# Nanobody mutations against a Myxococcia Hpt domain

The binder covers a helical surface of an Hpt domain-containing protein from Myxococcia, where acidic side chains mix with glutamines and hydrophobic patches. All structures and binding outcomes here are computational estimates, and none has been measured.

Target: MSERKPPIRSTQEDVPDLVQAIDRFVIGLAERIDAIQDAELQASLAELGRLAGALAGDADRLGYPGLALVARNAVSASTDGKRDAVQDAVVELTEIAQRVRQGHRGAA

Starting nanobody: QVQLVESGGGLVQPRGSLRLSCAASGFSSSGYAMSWYRQAPGKEREMVSTIGGFLGTTNYSDSVKGRFTISRDNAKNTVYLHMNSLKPEDTAVYYCNARASGLRPWGQGTQVTVSS

Computed backbone of the complex, before any changes:
């Protein structure tokens, strides 16, 4: 069953001082998610936790609380060593990242 | 209906080449990490190669590094494994896998046999 969820916009998108930081964050998101996907596939759980933790912090600061939550879930799963939970969290991160990128259209 | 279909396997001589295909249907594979695994008789399924969902960052197991190349064509919704310098040790059923929500689809696989 195909599920299409709405784009996600930053809760801080109307804060002028944050516009450039949000833009850079969204543009860089593809590279960060690819790295997290790779860490999961290579079973590099410590690296995954480090990458997801950094992502969670940036997402919180830049107004992406849903992304931050899922990133923190990935950190917890990696710390617990539960491979199925890590895989599920990375899939959810992937799908939320797609929605974030869709929500940030037109950024210069 | 999420589906992955592997193809392109066959019988090949040592040092030969093959290209495997993993065609996705029922979902867009763009954004999802994709991987090739293989399983030889009497062995567990092992990871061969991966490609990242957004930028296509690639990784390879040590046993195939330098000989195999993974690639994706989003327009065809397909991932490839180009296998060169094949060895008898590469004989296996090859499977592709997508890290997609709700299901972890496995196809039927495609047999690669490298004659000795």
């Amino acid at each position: 069953m195909s599920e299409r969820k709405p784009p996600i916009r930053s809760t801080q998108e109307d804060v002028p001082d944050l516009v450039q930081a949000i833009d850079r964050f969204v543009i860089g998101l593809a590279e960060r998610i690819d790295a997290i996907q790779d860490a999961e596939l290579q079973a590099s759980l410590a690296e995954l936790g480090r990458l997801a933790g950094a992502l969670a912090g940036d997402a919180d600061r830049l107004g992406y609380p849903g992304l931050a939550l899922v990133a923190r879930n990935a950190v917890s799963a990696s710390t617990d060593g539960k491979r199925d939970a890590v895989q599920d969290a990375v899939v959810e991160l992937t799908e939320i990242a797609q929605r974030v990128r869709q929500g940030h259209r037109g950024a210069a | 209906q999420v589906q992955l279909v592997e193809s392109g396997g066959g019988l090949v001589q040592p040092r030969g080449s093959l290209r495997l295909s993993c065609a996705a249907s029922g979902f867009s594979s763009s954004g999802y990490a994709m991987s090739w695994y293989r399983q030889a008789p009497g062995k567990e399924r092992e990871m061969v190669s991966t490609i990242g969902g957004f930028l296509g960052t690639t990784n390879y197991s040590d046993s195939v590094k330098g000989r195999f190349t993974i690639s994706r064509d989003n327009a065809k919704n397909t991932v490839y494994l180009h296998m060169n310098s094949l060895k008898p040790e590469d004989t296996a059923v090859y499977y592709c896998n997508a890290r997609a929500s709700g299901l972890r689809p496995w196809g039927q696989g495609t047999q690669v046999t490298v004659s000795s």

Numbering runs sequentially along each chain, without an antibody scheme. At the outset, the binder's CDR1 meets the target's Gln37 and Glu95, CDR2 gathers around the target's Asp34, and CDR3 forms salt bridges to its Glu40 and Asp88. Each design is built on, and compared with, the best so far: the incumbent.

1. Is the F54I+G102K variant predicted to be a weaker or stronger partner for the target? Much weaker, it appears. In CDR2, Phe54 lies against the target's Ala30, Ile33, Thr94, Ala97, Gln98 and Arg101, while CDR3's Gly102 makes no lasting contact. The variant cannot be placed reliably, so contacts cannot tell us which mutation is responsible.

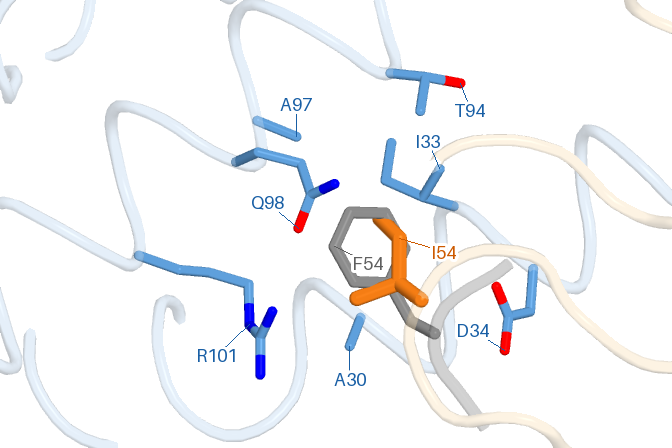
F54I near the target's Ala30, Ile33 and Arg101, with the old side chain gray, the new one orange and target residues blue. Dashes in these pictures mark polar contacts in a single prediction; only those that persist from model to model count as bonds in the text.

2. Is binding modelled as tighter or looser after S30D+G53T? Far looser. The backbone of CDR1's Ser30 hydrogen-bonds to the target's Gln98, and that of CDR2's Gly53 to its Asp34 and Gln37. No dependable complex emerges for the variant. Added negative charge or crowding at position 53 could be the cause.

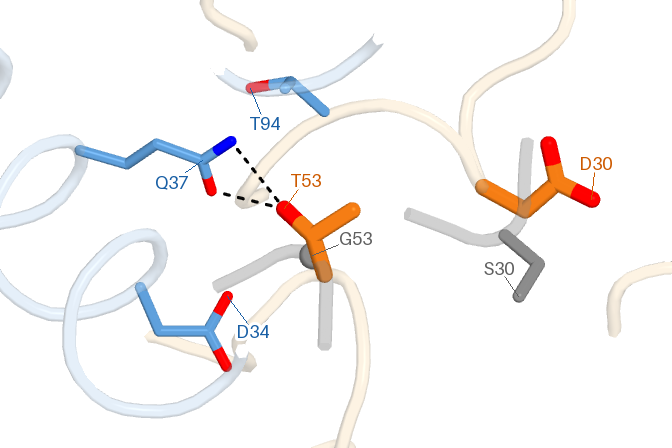
S30D+G53T, with the target's Asp34, Gln37 and Thr94.

3. What is G52T+F54I likely to do to predicted binding? Likely enhance it greatly. CDR2's Gly52 only grazes the target, whereas Thr52 hydrogen-bonds to the target's Asp34 and rests against Asp38. Ile54 reaches less far than phenylalanine but keeps the target's Ala30 and Ile33. Since F54I also appears in design 1, threonine may be the main contributor, though neither mutation is tested alone. This becomes the incumbent.

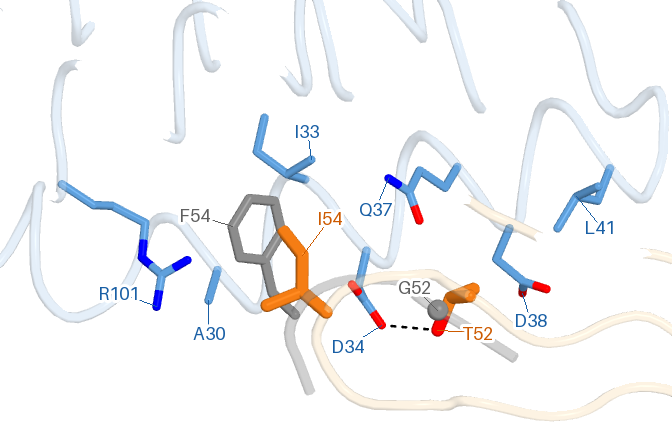
G52T+F54I among the target's Ala30, Ile33, Asp34 and Asp38.

4. Is the G53V+L55F version expected to bind better than the incumbent? No, it is a far poorer binder. Val53 loses glycine's backbone hydrogen bond to the target's Gln37. Phe55 touches the same target residues as leucine but drops its backbone bond to Asp34. The extra bulk may unseat CDR2.

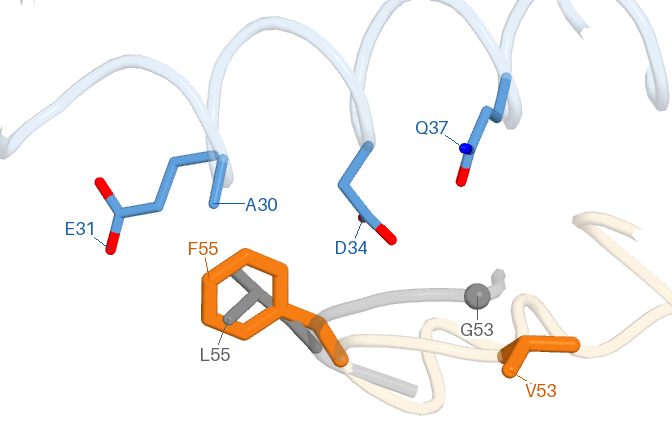
G53V+L55F beside the target's Ala30, Glu31, Asp34 and Gln37.

5. Does T52S+I54F make a weaker or stronger predicted partner? Weaker, it appears. Ser52 keeps the hydrogen bond to the target's Asp34 but no longer touches Asp38, suggesting that threonine's methyl group is useful. Phe54 regains a broad footprint, yet the binder loses contacts with the target's Leu41 and a salt bridge to Asp88.

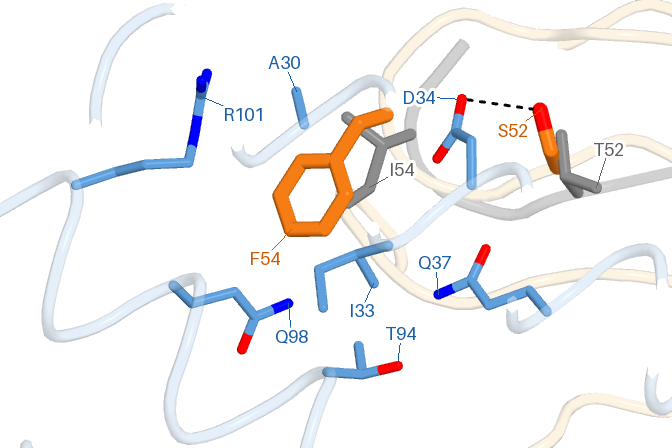
T52S+I54F, with the target's Ile33, Asp34, Gln98 and Arg101.

6. Tighter or looser computed binding after S35A+R99Q? Much looser. The binder's position 35 only brushes the target's Leu41 either way. In CDR3, Gln99 still reaches the target's Glu40 but, being neutral, cannot keep arginine's salt bridge. That loss, along with the bridge from the binder's Arg104 to the target's Asp88, plausibly explains the decline.

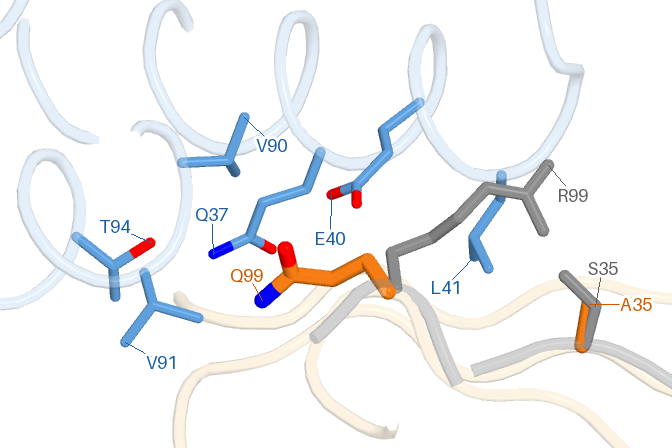
S35A+R99Q near the target's Gln37, Glu40 and Leu41, with the old binder overlaid on the new pose.

7. What is T52D+L55V expected to do to binding? Likely diminish it sharply. The variant has no trustworthy pose. It replaces a hydroxyl beside the target's Asp34 and Asp38 with another carboxylate, so repulsion is a reasonable suspect. Shortening Leu55, which covers the target's Ala30 and Glu31, may also matter.

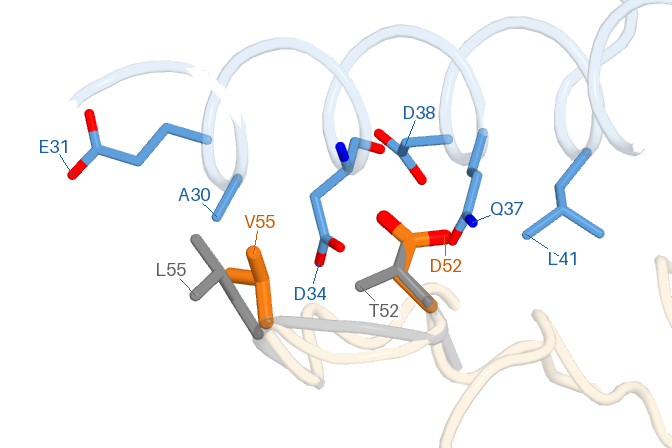
T52D+L55V near the target's Glu31, Asp34 and Asp38, with the variant overlaid on the earlier design's pose.

8. Is the I54F+R104L version a better binder than the incumbent, as modelled? No, it is much poorer. Phe54 again spreads over more of the target, but CDR3's Leu104 makes no stable contact where arginine bridges the target's Asp84 and Asp88. The fall exceeds that of design 5, which also has Phe54, hinting that this charge matters.

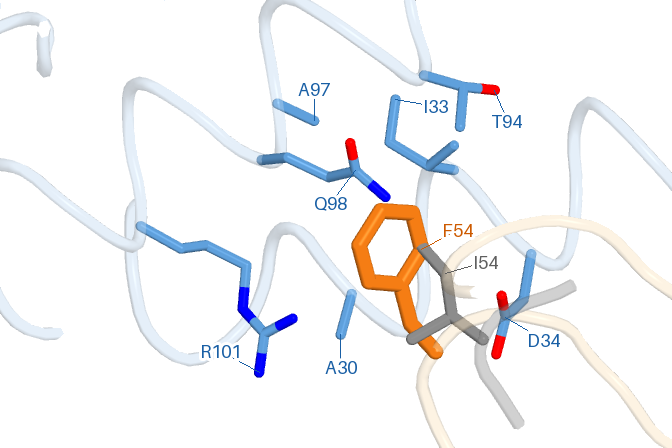
I54F against the target's Ile33, Thr94, Gln98 and Arg101.

9. Is the T52L+S101Y variant a weaker or stronger partner in the prediction? Far weaker, it appears. Leu52 sits against the target's Asp34, Gln37 and Asp38 with no hydroxyl to offer them. CDR3's Tyr101 preserves serine's hydrogen bond to the target's Glu95 and adds contact with Val91. Covering acids with a nonpolar group seems the likelier problem.

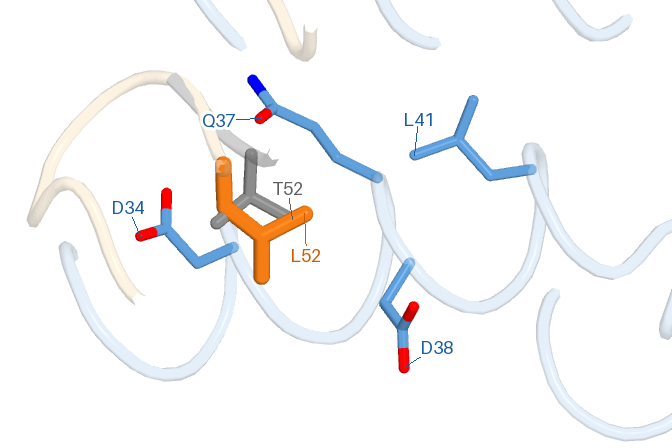
T52L beside the target's Asp34, Gln37, Asp38 and Leu41.

10. Should we expect tighter or looser binding after T57K+L103G? Tighter. CDR2's Thr57 scarcely reaches the target's Asp34, while the longer, positive Lys57 forms a salt bridge with its Asp38. CDR3's position 103 has no persistent contact before or after, so lysine probably supplies the gain, although it is not tested alone. Both mutations carry forward in the new incumbent.

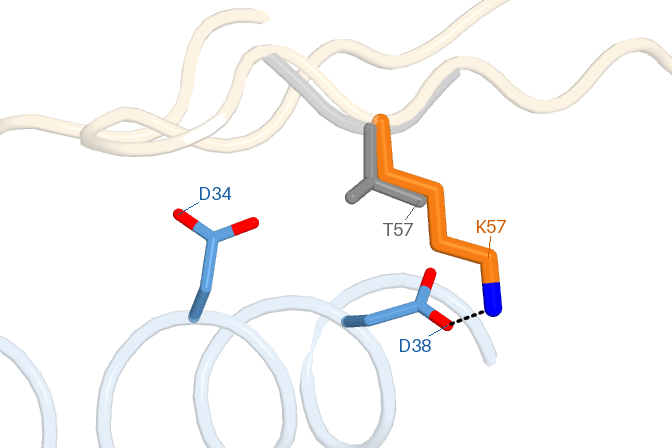
T57K with the target's Asp34 and Asp38.

11. What is Y32R+G53T likely to do to modelled binding? Likely diminish it greatly. CDR1's Tyr32 leans on the target's Thr94 and hydrogen-bonds to Glu95, whereas Arg32 touches only the target's Val91. Thr53 adds a hydrogen bond to the target's Gln37, but the binder shifts. Positive charge alone apparently cannot replace a well-placed ring.

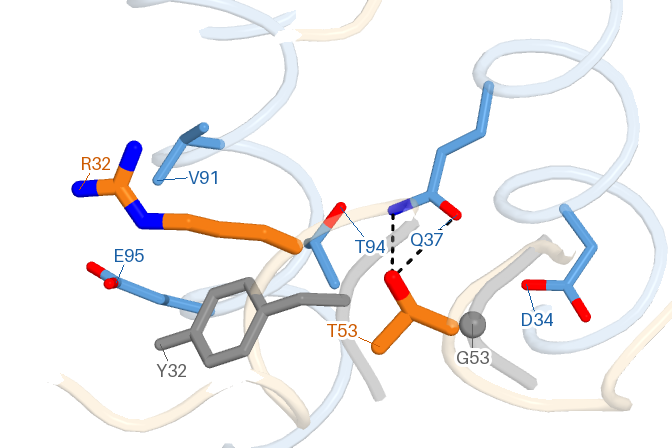
Y32R+G53T, with the target's Gln37, Val91, Thr94 and Glu95.

12. Is the T52Y+N59L version predicted to outdo the incumbent? No, it is a much poorer binder. Tyr52 leaves the target's Asp34 for Gln37, Glu40 and Leu41. Leu59, in CDR2, trades asparagine's hydrogen bond to the target's Asp38 for contact with Leu41. The binder moves, perhaps because tyrosine is too large for threonine's niche.

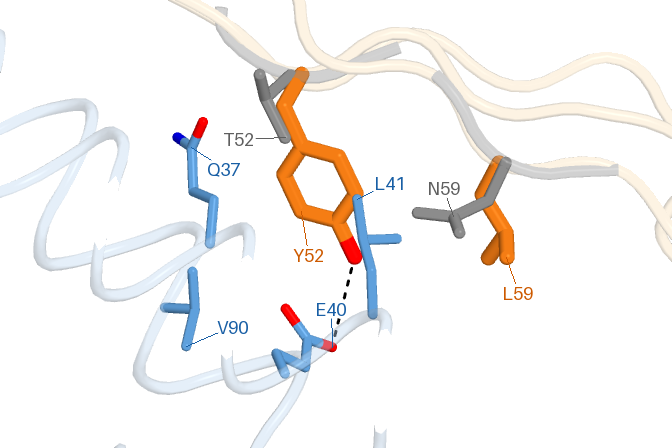
T52Y+N59L near the target's Gln37, Glu40 and Leu41, with the old binder overlaid on the new pose.

13. Is the I54A+S101Q variant computed to be a weaker or stronger partner? Weaker, it appears. Ala54 keeps the backbone bond to the target's Asp34 but is too short to cover Ala30 and Ile33. Gln101 touches the target's Glu95 without serine's hydrogen bond. Either loss could account for the result.

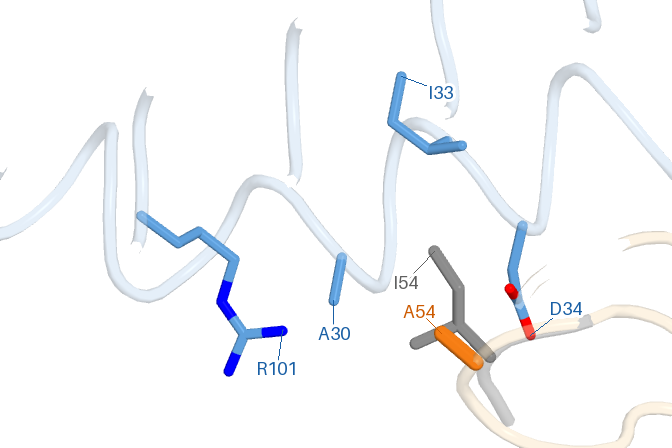
I54A near the target's Ala30, Ile33, Asp34 and Arg101.

14. Tighter or looser predicted binding after I51F+L55Y? Far looser. CDR2's position 51 only skims the target's Leu41 in both versions. Tyr55 retains leucine's contacts with the target's Glu31 and Asp34 and adds Ala30. The contacts do not explain this outcome.

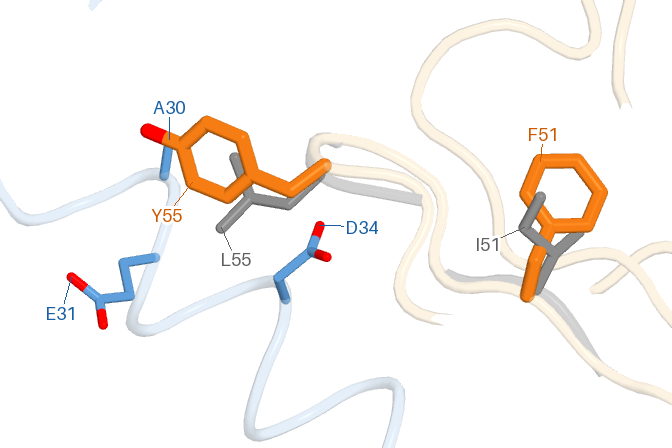
I51F+L55Y, with the target's Ala30, Glu31 and Asp34.

15. What is G53P+A100V expected to do to binding? Likely diminish it severely. Pro53 touches the target's Gln37 but loses glycine's hydrogen bond, consistent with proline's constrained backbone and missing amide hydrogen. The binder's Gly31 also loses its bond to that glutamine. CDR3's position 100 stays marginal, just grazing the target's Val91.

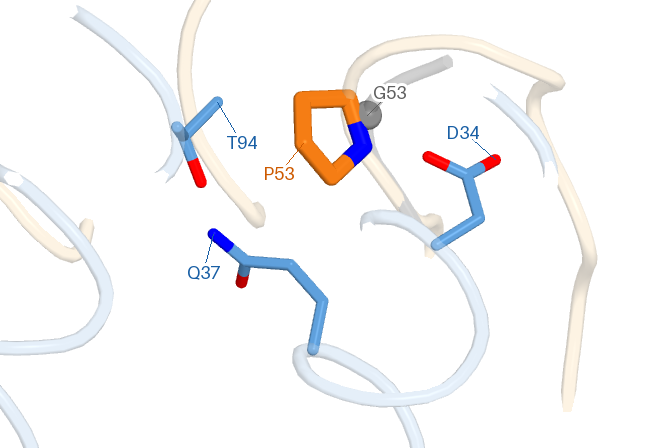
G53P beside the target's Asp34, Gln37 and Thr94.

16. Does the G53R+N59R version bind better than the incumbent in the model? No, far worse. Arg53 keeps the backbone bond to the target's Gln37, and Arg59 turns a hydrogen bond with the target's Asp38 into a salt bridge. However, the binder shifts, and its Gly31 and Tyr32 lose their hydrogen bonds. Every Gly53 replacement fares badly, suggesting a need for glycine's small size or flexibility, though each comes with a second mutation.

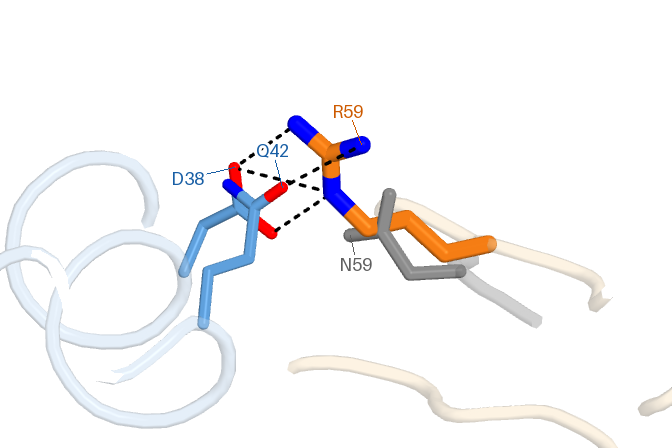
N59R with the target's Asp38 and Gln42.

Design 10 is the best overall. It carries G52T+F54I+T57K+L103G, has a confidently modelled interface, and is predicted to bind far better than the starting nanobody.

Final nanobody: QVQLVESGGGLVQPRGSLRLSCAASGFSSSGYAMSWYRQAPGKEREMVSTITGILGKTNYSDSVKGRFTISRDNAKNTVYLHMNSLKPEDTAVYYCNARASGGRPWGQGTQVTVSS

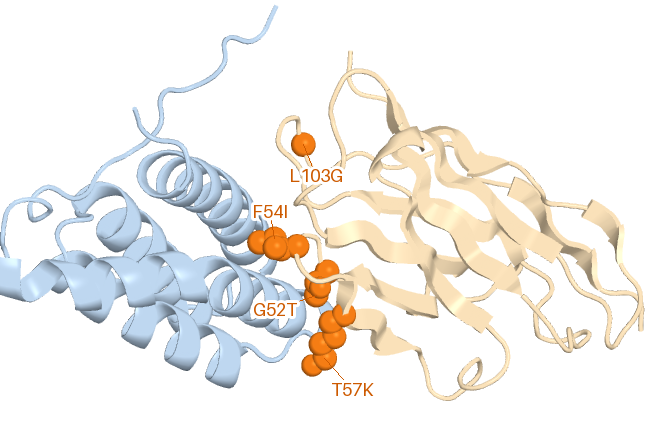
The final complex, with the target pale blue, the binder pale orange and side chains that differ from the start as orange spheres.

What does this target want from a binder? Allowing for the pairing of mutations, the predictions favor a compact CDR2 around the target's Asp34, Gln37 and Asp38. That means a small hydroxyl-bearing residue at binder position 52, preferably threonine, with glycine at 53, a medium hydrophobic side chain such as isoleucine at 54, and leucine at 55.

They also favor positive charges that reach the target's acids: Lys57 for Asp38, Arg99 for Glu40, and Arg104 for Asp84 and Asp88. The binder's Tyr32 and Ser101 supply hydrogen bonds to the target's Glu95, and its Asn59 supplies one to Asp38.

They argue against acidic or bulky residues at binder position 52, any side chain at 53, aromatic rings at 55 and neutral replacements for the CDR3 arginines. Extra contacts seem to offer little when they come at the cost of the hydrogen bonds and salt bridges already in place.